# Designing a nanobody against a STAS domain-containing protein

The target was a bacterial STAS domain-containing protein: MENKNFTLNFKTSGTVTIVEFSGYLAAGVTERLVPEVESRLVQGCRNFLFDFRGVTMLESAAVAGILSTTEKIVDERQGYLAFCNLNDVSQRVLEMVGVFLYAGCFDTAEEAIAEMTD

The starting nanobody, numbered sequentially along its chain, was: QVQLVESGGGVVQPGRSLRLSCAASGSTSDIFFMGWYRQAPGKQRELVASILVSDGFTNYADSVKGRFTISRDNSKNTMYLQMNSLKPEDTAVYYCYALKDIGIAPDSLEDGGYWGQGTQVTVSS

Structure prediction before any mutation:
């Protein structure tokens, strides 16, 4: 429990907003993710890439927050969201809870960005 | 440990309804997601509907939106799938799924997920 450190790093590549997730994703992720994504949606950003390269652990509260944010981007705001660099367990969990009913899934950030910019 | 038991499957004509039940027992207090998957012959298992335990947020596959409704009775630890306007393409084995809140590590066989045995739904004229 004492090692629940994570980071979110927001970057831009062209029209794509990249969110780099790192570390132990727990309840605090939602408190950072939701307002940061909402701010960019208000500014007119519509293409998001969630990069999981650095993720080591994924708790249910983080999964719930990711799912609700996915729905907000794709269904509510008519944007596009993709995930990349998911490890096998993270991909399976996100698939099972329905994230990929809304969002794309790519092996690499390069693949995802290419799809989103064409 | 969590055990899931599905019921309510059967054979029905197109346009009819069925209601599936999934009763959860065992260590159920930290389940945070439940859902229904189905697998048609020769196809991969696919998510049909899911529900977040904490606030009731629901997801549906596009193929069932407007026809199927997922719900949950917290007092009985039972999830339901009301399936209306059934079509032949809904024919499948339907599986209940539950996910517990246990930090998810890359190499864990126990990613917190539990499956039922499945119940057959057949829609044919």
């Amino acid at each position: 429990m004492e090692n629940k450190n994570f980071t979110l790093n927001f970057k831009t590549s062209g029209t794509v907003t990249i969110v780099e997730f790192s570390g132990y994703l727990a309840a605090g992720v939602t408190e950072r993710l939701v307002p940061e994504v909402e701010s960019r949606l208000v500014q007119g950003c519509r293409n998001f890439l969630f990069d999981f390269r650095g993720v080591t652990m994924l708790e249910s509260a983080a999964v719930a927050g990711i799912l609700s944010t996915t729905e907000k981007i794709v269904d509510e705001r008519q944007g596009y969201l993709a995930f990349c660099n998911l490890n096998d367990v993270s991909q399976r969990v996100l698939e099972m809870v329905g994230v990929f009913l809304y969002a794309g899934c790519f092996d690499t950030a390069e693949e995802a960005i290419a799809e989103m910019t064409d | 440990q969590v055990q899931l038991v599905e019921s309510g499957g059967g054979v029905v004509q197109p346009g009819r309804s069925l209601r599936l039940s999934c009763a959860a027992s065992g260590s159920t207090s930290d389940i945070f997601f439940m859902g229904w998957y189905r697998q048609a012959p020769g196809k991969q298992r696919e998510l049909v509907a899911s529900i977040l335990v904490s606030d009731g947020f629901t997801n549906y596959a596009d193929s069932v939106k407007g026809r199927f409704t997922i719900s949950r009775d917290n007092s009985k630890n039972t999830m339901y799938l009301q399936m209306n306007s059934l079509k032949p393409e809904d024919t499948a084995v339907y599986y209940c799924y539950a996910l517990k809140d246990i930090g998810i590590a890359p190499d864990s066989l126990e990613d917190g997920g539990y499956w039922g045995q499945g119940t057959q739904v057949t829609v044919s004229s």

All structures and outcomes described here were computed, not measured.

## The binder's loops and the target's helices

With Asp101→Arg introduced in the binder's CDR3, predicted affinity fell below that of the starting design, which remained the current lead. Asp101 had hydrogen-bonded to target Ser60 and packed against it. The longer, oppositely charged arginine may not have suited that site, but no reliable pose emerged to show why.

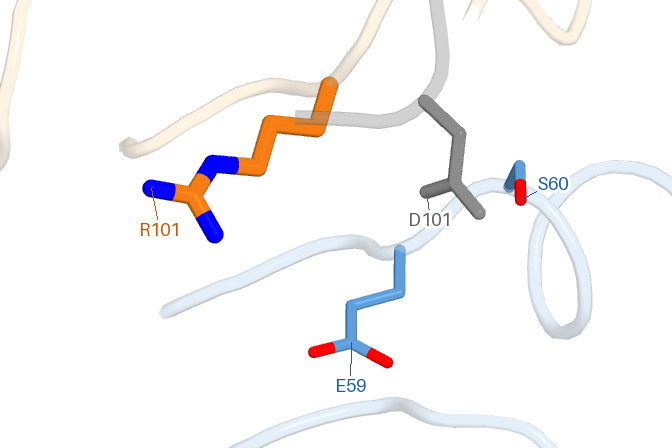
Asp101→Arg near target Glu59 and Ser60, with the old side chain in gray, the new one in orange and target residues in blue. Here and below, any dashes link polar atoms that lie close in one sampled model; the description keeps to bonds found in a majority of the models.

In terms of predicted binding, Leu99→Trp in CDR3 was a step backward from the current lead. Leu99 had only grazed target Val93 and Val97. The new complex could not be modelled with confidence, so crowding by the large indole ring was only a possibility.

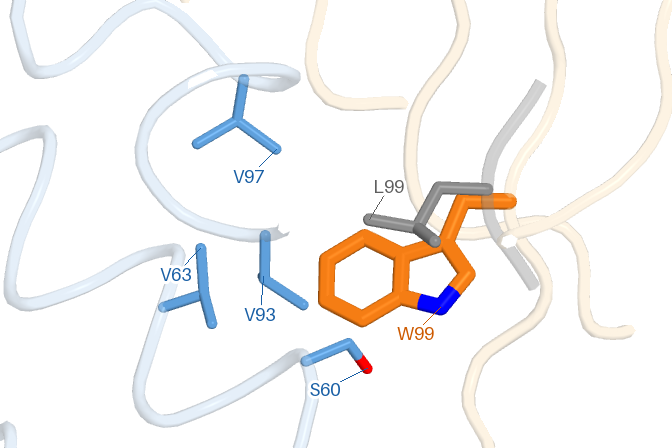
Leu99→Trp with target Ser60, Val63, Val93 and Val97.

The modelled interaction suffered with Phe32→Leu in CDR1. Phe32 had rested against target Ser60 and Val63. Leucine kept the hydrophobic character but perhaps covered this helix less well than a flat ring; its placement was uncertain.

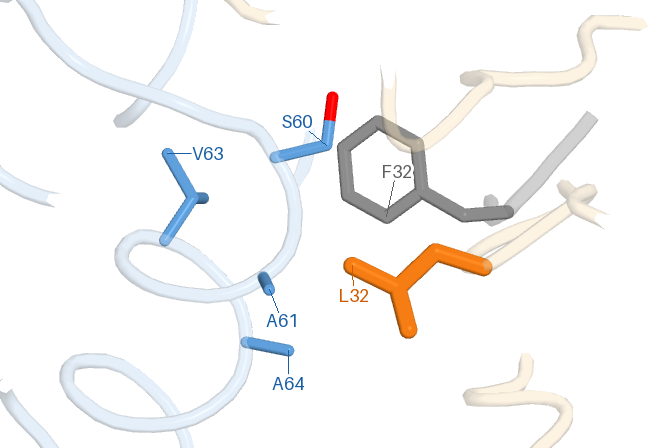
Phe32→Leu with target Ser60, Ala61, Val63 and Ala64.

The binder's predicted grip loosened with Tyr97→His, at the base of CDR3. Tyr97 had packed against target Met96, and methionine often pairs well with aromatic rings. The smaller, more polar histidine may have been a poorer partner, although this design had no dependable pose.

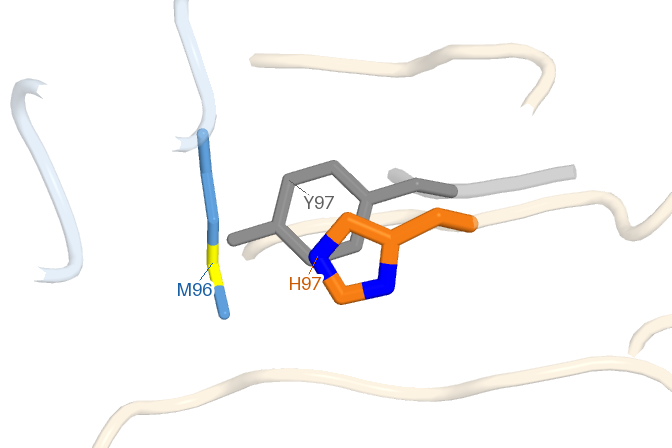
Tyr97→His beside target Met96.

The design carrying Asp111→Trp in CDR3 was computed to underperform the current lead. Asp111 had lain at the fringe of target Arg92 and Val93. The swap added bulk and removed a negative charge near an arginine, but without a trustworthy pose neither could be singled out.

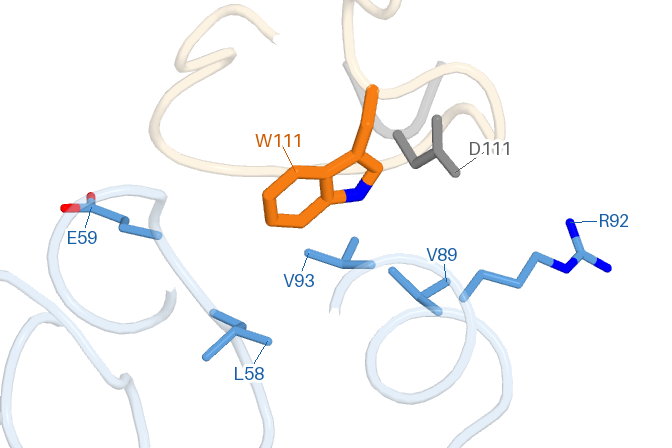
Asp111→Trp with target Leu58, Glu59, Val89, Arg92 and Val93.

Asp101→Pro was predicted to make a poorer binder than the current lead. Proline could not reproduce the side-chain hydrogen bond to target Ser60, and it restricts the backbone. Either might have mattered, but the binding mode was unresolved.

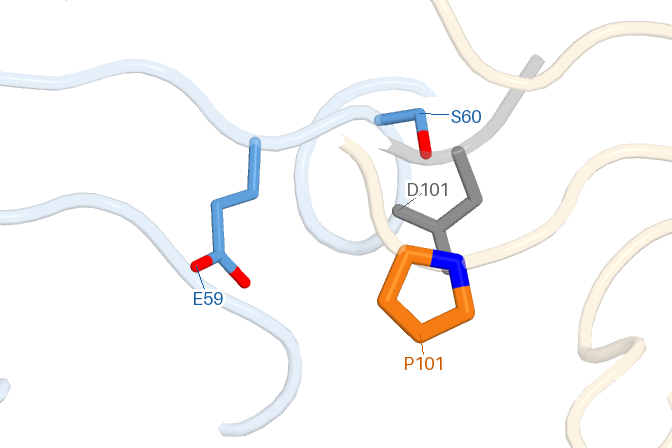
Asp101→Pro near target Glu59 and Ser60.

With Ser50→Tyr in CDR2, predicted affinity dropped. The small serine had hydrogen-bonded to the backbone of target Val97, a close approach that probably left little room for a ring. No convincing pose was found, and the starting design remained the current lead.

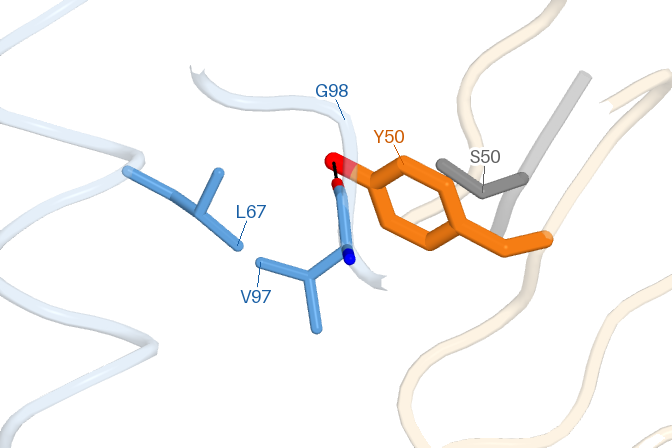
Ser50→Tyr with target Leu67, Val97 and Gly98.

## CDR3 and the surface from target Met57 to Val97

For predicted binding, Pro106→Ser in CDR3 was neither a gain nor a loss, and the swap was not kept. Proline had brushed target Thr56, Asn87 and Val89, whereas serine brushed only Val89. Such peripheral contacts apparently contributed little.

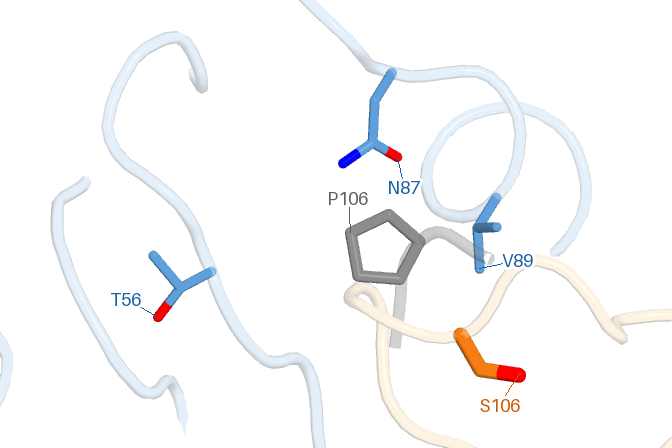
Pro106→Ser with target Thr56, Asn87 and Val89.

The modelled interaction benefited greatly from Phe33→Val in CDR1 together with Ile104→Leu in CDR3, and this design became the current lead. Phe33 had covered target Val63, Ala64, Leu67 and Val97; valine kept only Val97. Leu104 retained the backbone hydrogen bond to target Leu58 and the packing on Leu58 and Val93, but no longer packed on Val89.

Neighboring contacts changed too. Binder Phe32 traded target Val63 for Val97, binder Leu99 settled against target Val93, and binder Tyr97 replaced Tyr37 as the hydrogen-bond partner of the target's Met96 backbone. A smaller residue at position 33 may have let the surfaces fit more closely, but neither swap was tested alone.

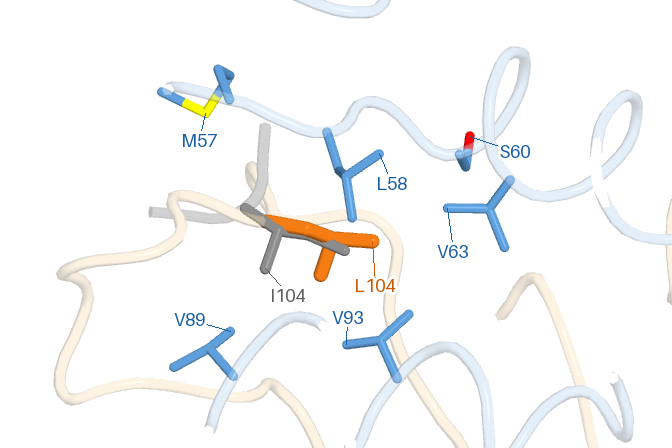
Ile104→Leu with target Met57, Leu58, Ser60, Val63, Val89 and Val93.

The predicted grip loosened sharply with Leu99→Asn. In the current lead, Leu99 packed on target Val93 and Met96, a nonpolar setting ill suited to an amide. Like tryptophan, asparagine gave no reliable pose, suggesting that both size and hydrophobicity mattered here.

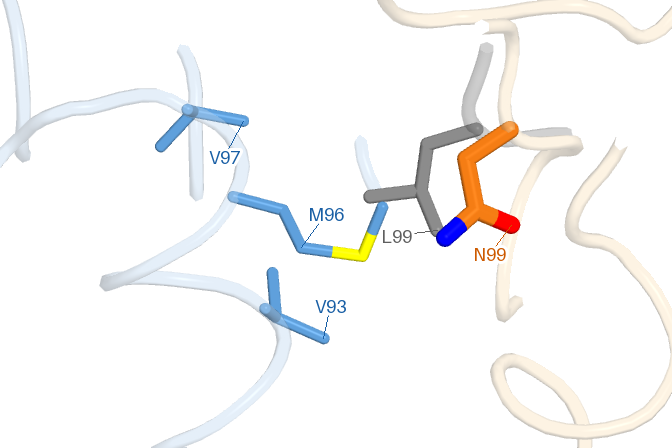
Leu99→Asn with target Val93, Met96 and Val97.

The Tyr97→Thr design fell short of the current lead in predicted binding. Threonine still packed on target Met96 but lost the hydrogen bond to its backbone, and the pose shifted. Binder Val33 and Leu47 gained contact with target Met96, and binder Tyr37 with target Glu95. Meanwhile, binder Phe32 and Ser50 lost their hold on target Val97, and Leu47 left target Leu101. Tyrosine's reach seemed to help position the whole binder.

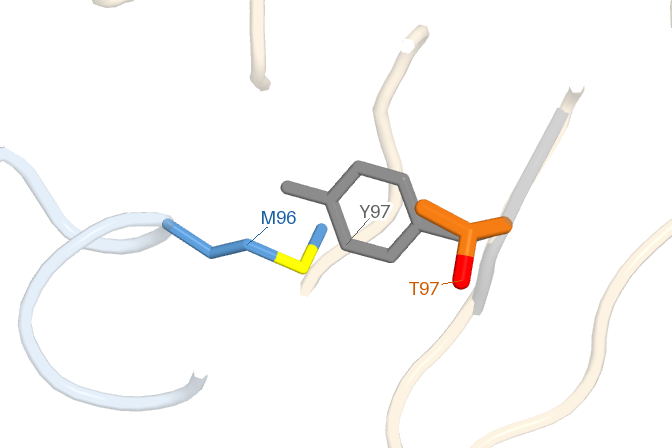
Tyr97→Thr beside target Met96, with the old binder laid onto the new pose.

Asp101→Glu was expected to bind less well than the current lead. Glutamate kept the contacts with target Ser60 and added a hydrogen bond to its backbone, while binder Phe32 regained target Val63. However, binder Leu104 lost its backbone bond to target Leu58, and binder Pro106 lost packing on target Asn87. One extra methylene may have displaced the loop, so preserving the charge was not enough.

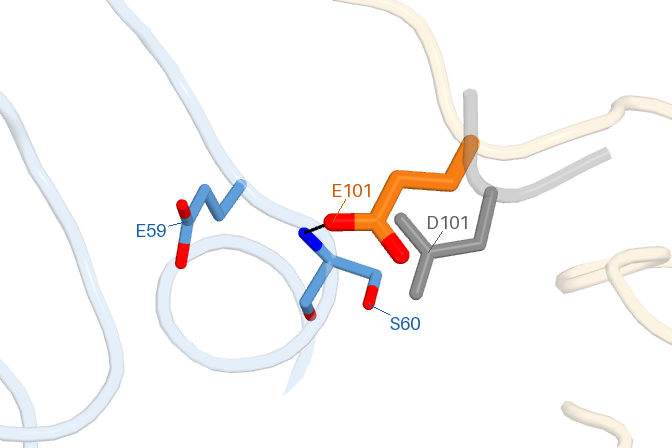
Asp101→Glu near target Glu59 and Ser60.

With Ser50→Leu and Leu99→Tyr introduced together, predicted affinity fell steeply. The pair removed the hydroxyl that bonded to the target's Val97 backbone and put a larger ring where leucine had met target Val93 and Met96. Crowding at either site would fit the earlier designs, but the pose was uncertain and the two effects could not be separated.

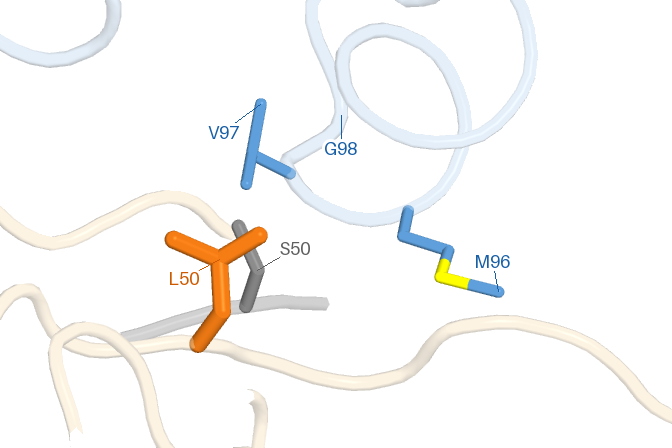
Ser50→Leu with target Met96, Val97 and Gly98.

In terms of predicted binding, Gly103→Ile in CDR3 was an improvement, and this design became the current lead. Glycine had scarcely reached target Met57 and Leu58. Isoleucine packed on Met57, and binder Phe32 recovered contact with target Val63. The branched side chain probably buried more nonpolar surface and may also have steadied the loop.

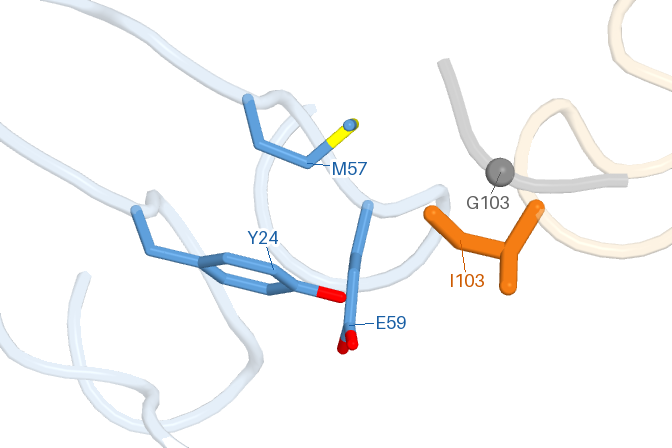
Gly103→Ile with target Tyr24, Met57 and Glu59.

## CDR2 and the helix around target Leu67

The modelled interaction suffered badly with Leu52→Tyr and Thr58→Asn, both in CDR2. Tyr52 kept leucine's packing on target Ala64 and Leu67 and added Val97, while binder position 58 stayed in marginal contact with target Tyr102. Elsewhere, binder Phe32 lost target Val63, and the salt bridge from the binder's framework Lys65 to target Asp75 disappeared. The larger ring may have nudged the binder aside, but the contacts did not establish which swap was responsible.

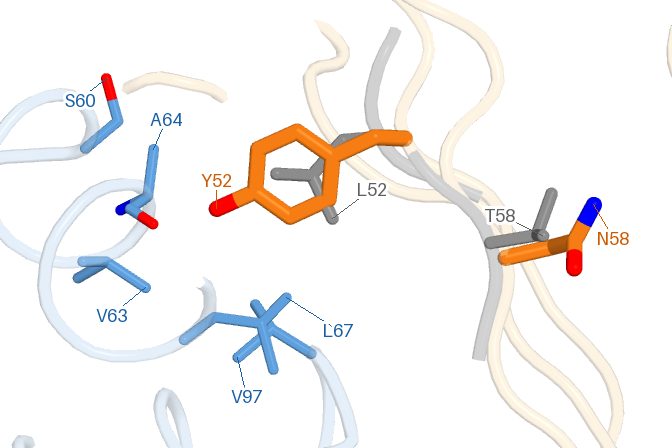
Leu52→Tyr and Thr58→Asn, with target Ser60, Val63, Ala64, Leu67 and Val97.

The predicted grip weakened greatly with Phe57→Leu in CDR2 combined with Tyr97→Val. Phe57 had packed on target Leu67 and Glu71, which leucine hardly reached. Val97 of the binder still touched target Met96 but could not bond to its backbone. Binder Leu52 also lost target Ala64, binder Asn59 lost target Leu67, and the salt bridge to target Asp75 broke. Shrinking two aromatic side chains probably cost support at both sites, in unknown proportions.

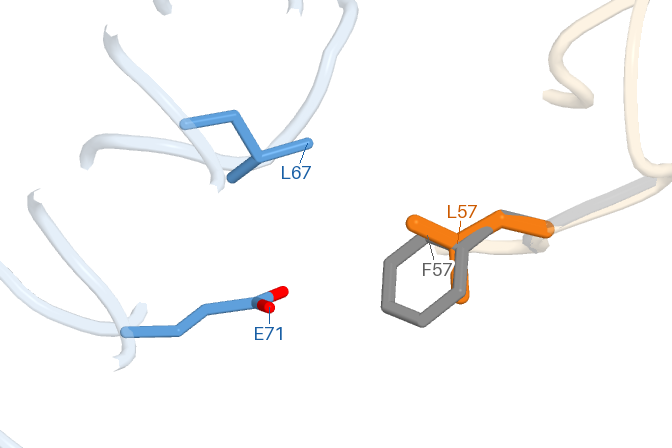
Phe57→Leu with target Leu67 and Glu71, the old binder laid onto the new pose.

## CDR3 beside target Ser60

The design with Ile102→Phe in CDR3 was computed to outperform the current lead and took its place. Isoleucine had only skimmed target Leu58 and Ser60. Phenylalanine packed against target Leu58, Glu59, Ser60, Val63 and Val93, and its backbone hydrogen-bonded to both the backbone and the side chain of Ser60.

Binder Phe32 gave up target Val63, but the backbone of binder Leu109 gained a hydrogen bond to target Arg92, and binder Asp111 packed on target Met96. The ring appeared to fill a largely hydrophobic hollow that isoleucine had left open.

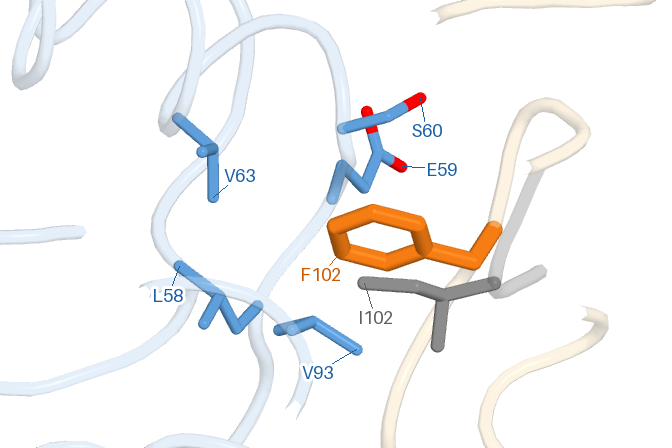
Ile102→Phe with target Leu58, Glu59, Ser60, Val63 and Val93.

## The complex as a whole

The best design carried Phe33→Val, Ile102→Phe, Gly103→Ile and Ile104→Leu. It had a confidently modelled interface and was predicted to bind far better than the starting nanobody.

Its sequence was: QVQLVESGGGVVQPGRSLRLSCAASGSTSDIFVMGWYRQAPGKQRELVASILVSDGFTNYADSVKGRFTISRDNSKNTMYLQMNSLKPEDTAVYYCYALKDFILAPDSLEDGGYWGQGTQVTVSS

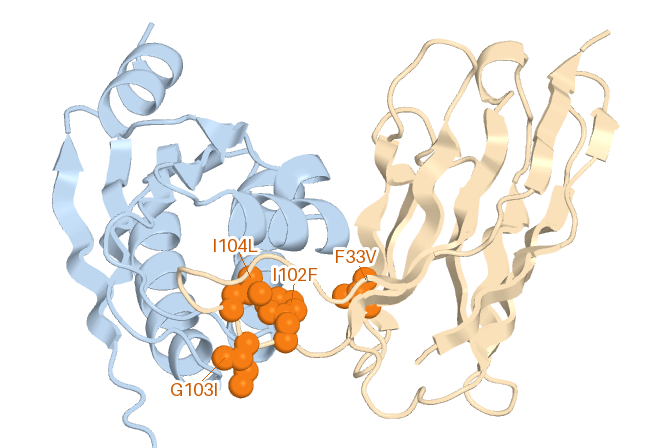
The final complex, with the target in pale blue, the binder in pale orange and side chains that differ from the start as orange spheres.

## What the target wants from a binder

The predictions favor hydrophobic CDR3 side chains along target residues 57–63 and Val93: phenylalanine at binder position 102, isoleucine at 103 and leucine at 104, the last supported only in combination with Val33. They also favor backbone hydrogen bonds to target Leu58 and Ser60, with a short aspartate at binder position 101 serving Ser60.

Around target Met96 and Val97, the models prefer binder Tyr97 for packing and hydrogen bonding, a medium-sized nonpolar Leu99, and a small Ser50 that reaches the target backbone. Binder Phe32, Leu52 and Phe57 cover the helix from target Ser60 to Glu71, although the last two were changed only in paired swaps. Salt bridges from binder Lys65 to target Asp75 and from binder Asp111 to target Arg92 complete the modelled interface, while binder position 106 tolerates serine.

The predictions argue against bulky side chains at binder positions 50, 99 and 111, an amide at 99, smaller residues at 32 and 97, and arginine, proline or even glutamate at 101. They favor added bulk where CDR3 leaves hydrophobic surface uncovered, provided the neighboring backbone hydrogen bonds survive.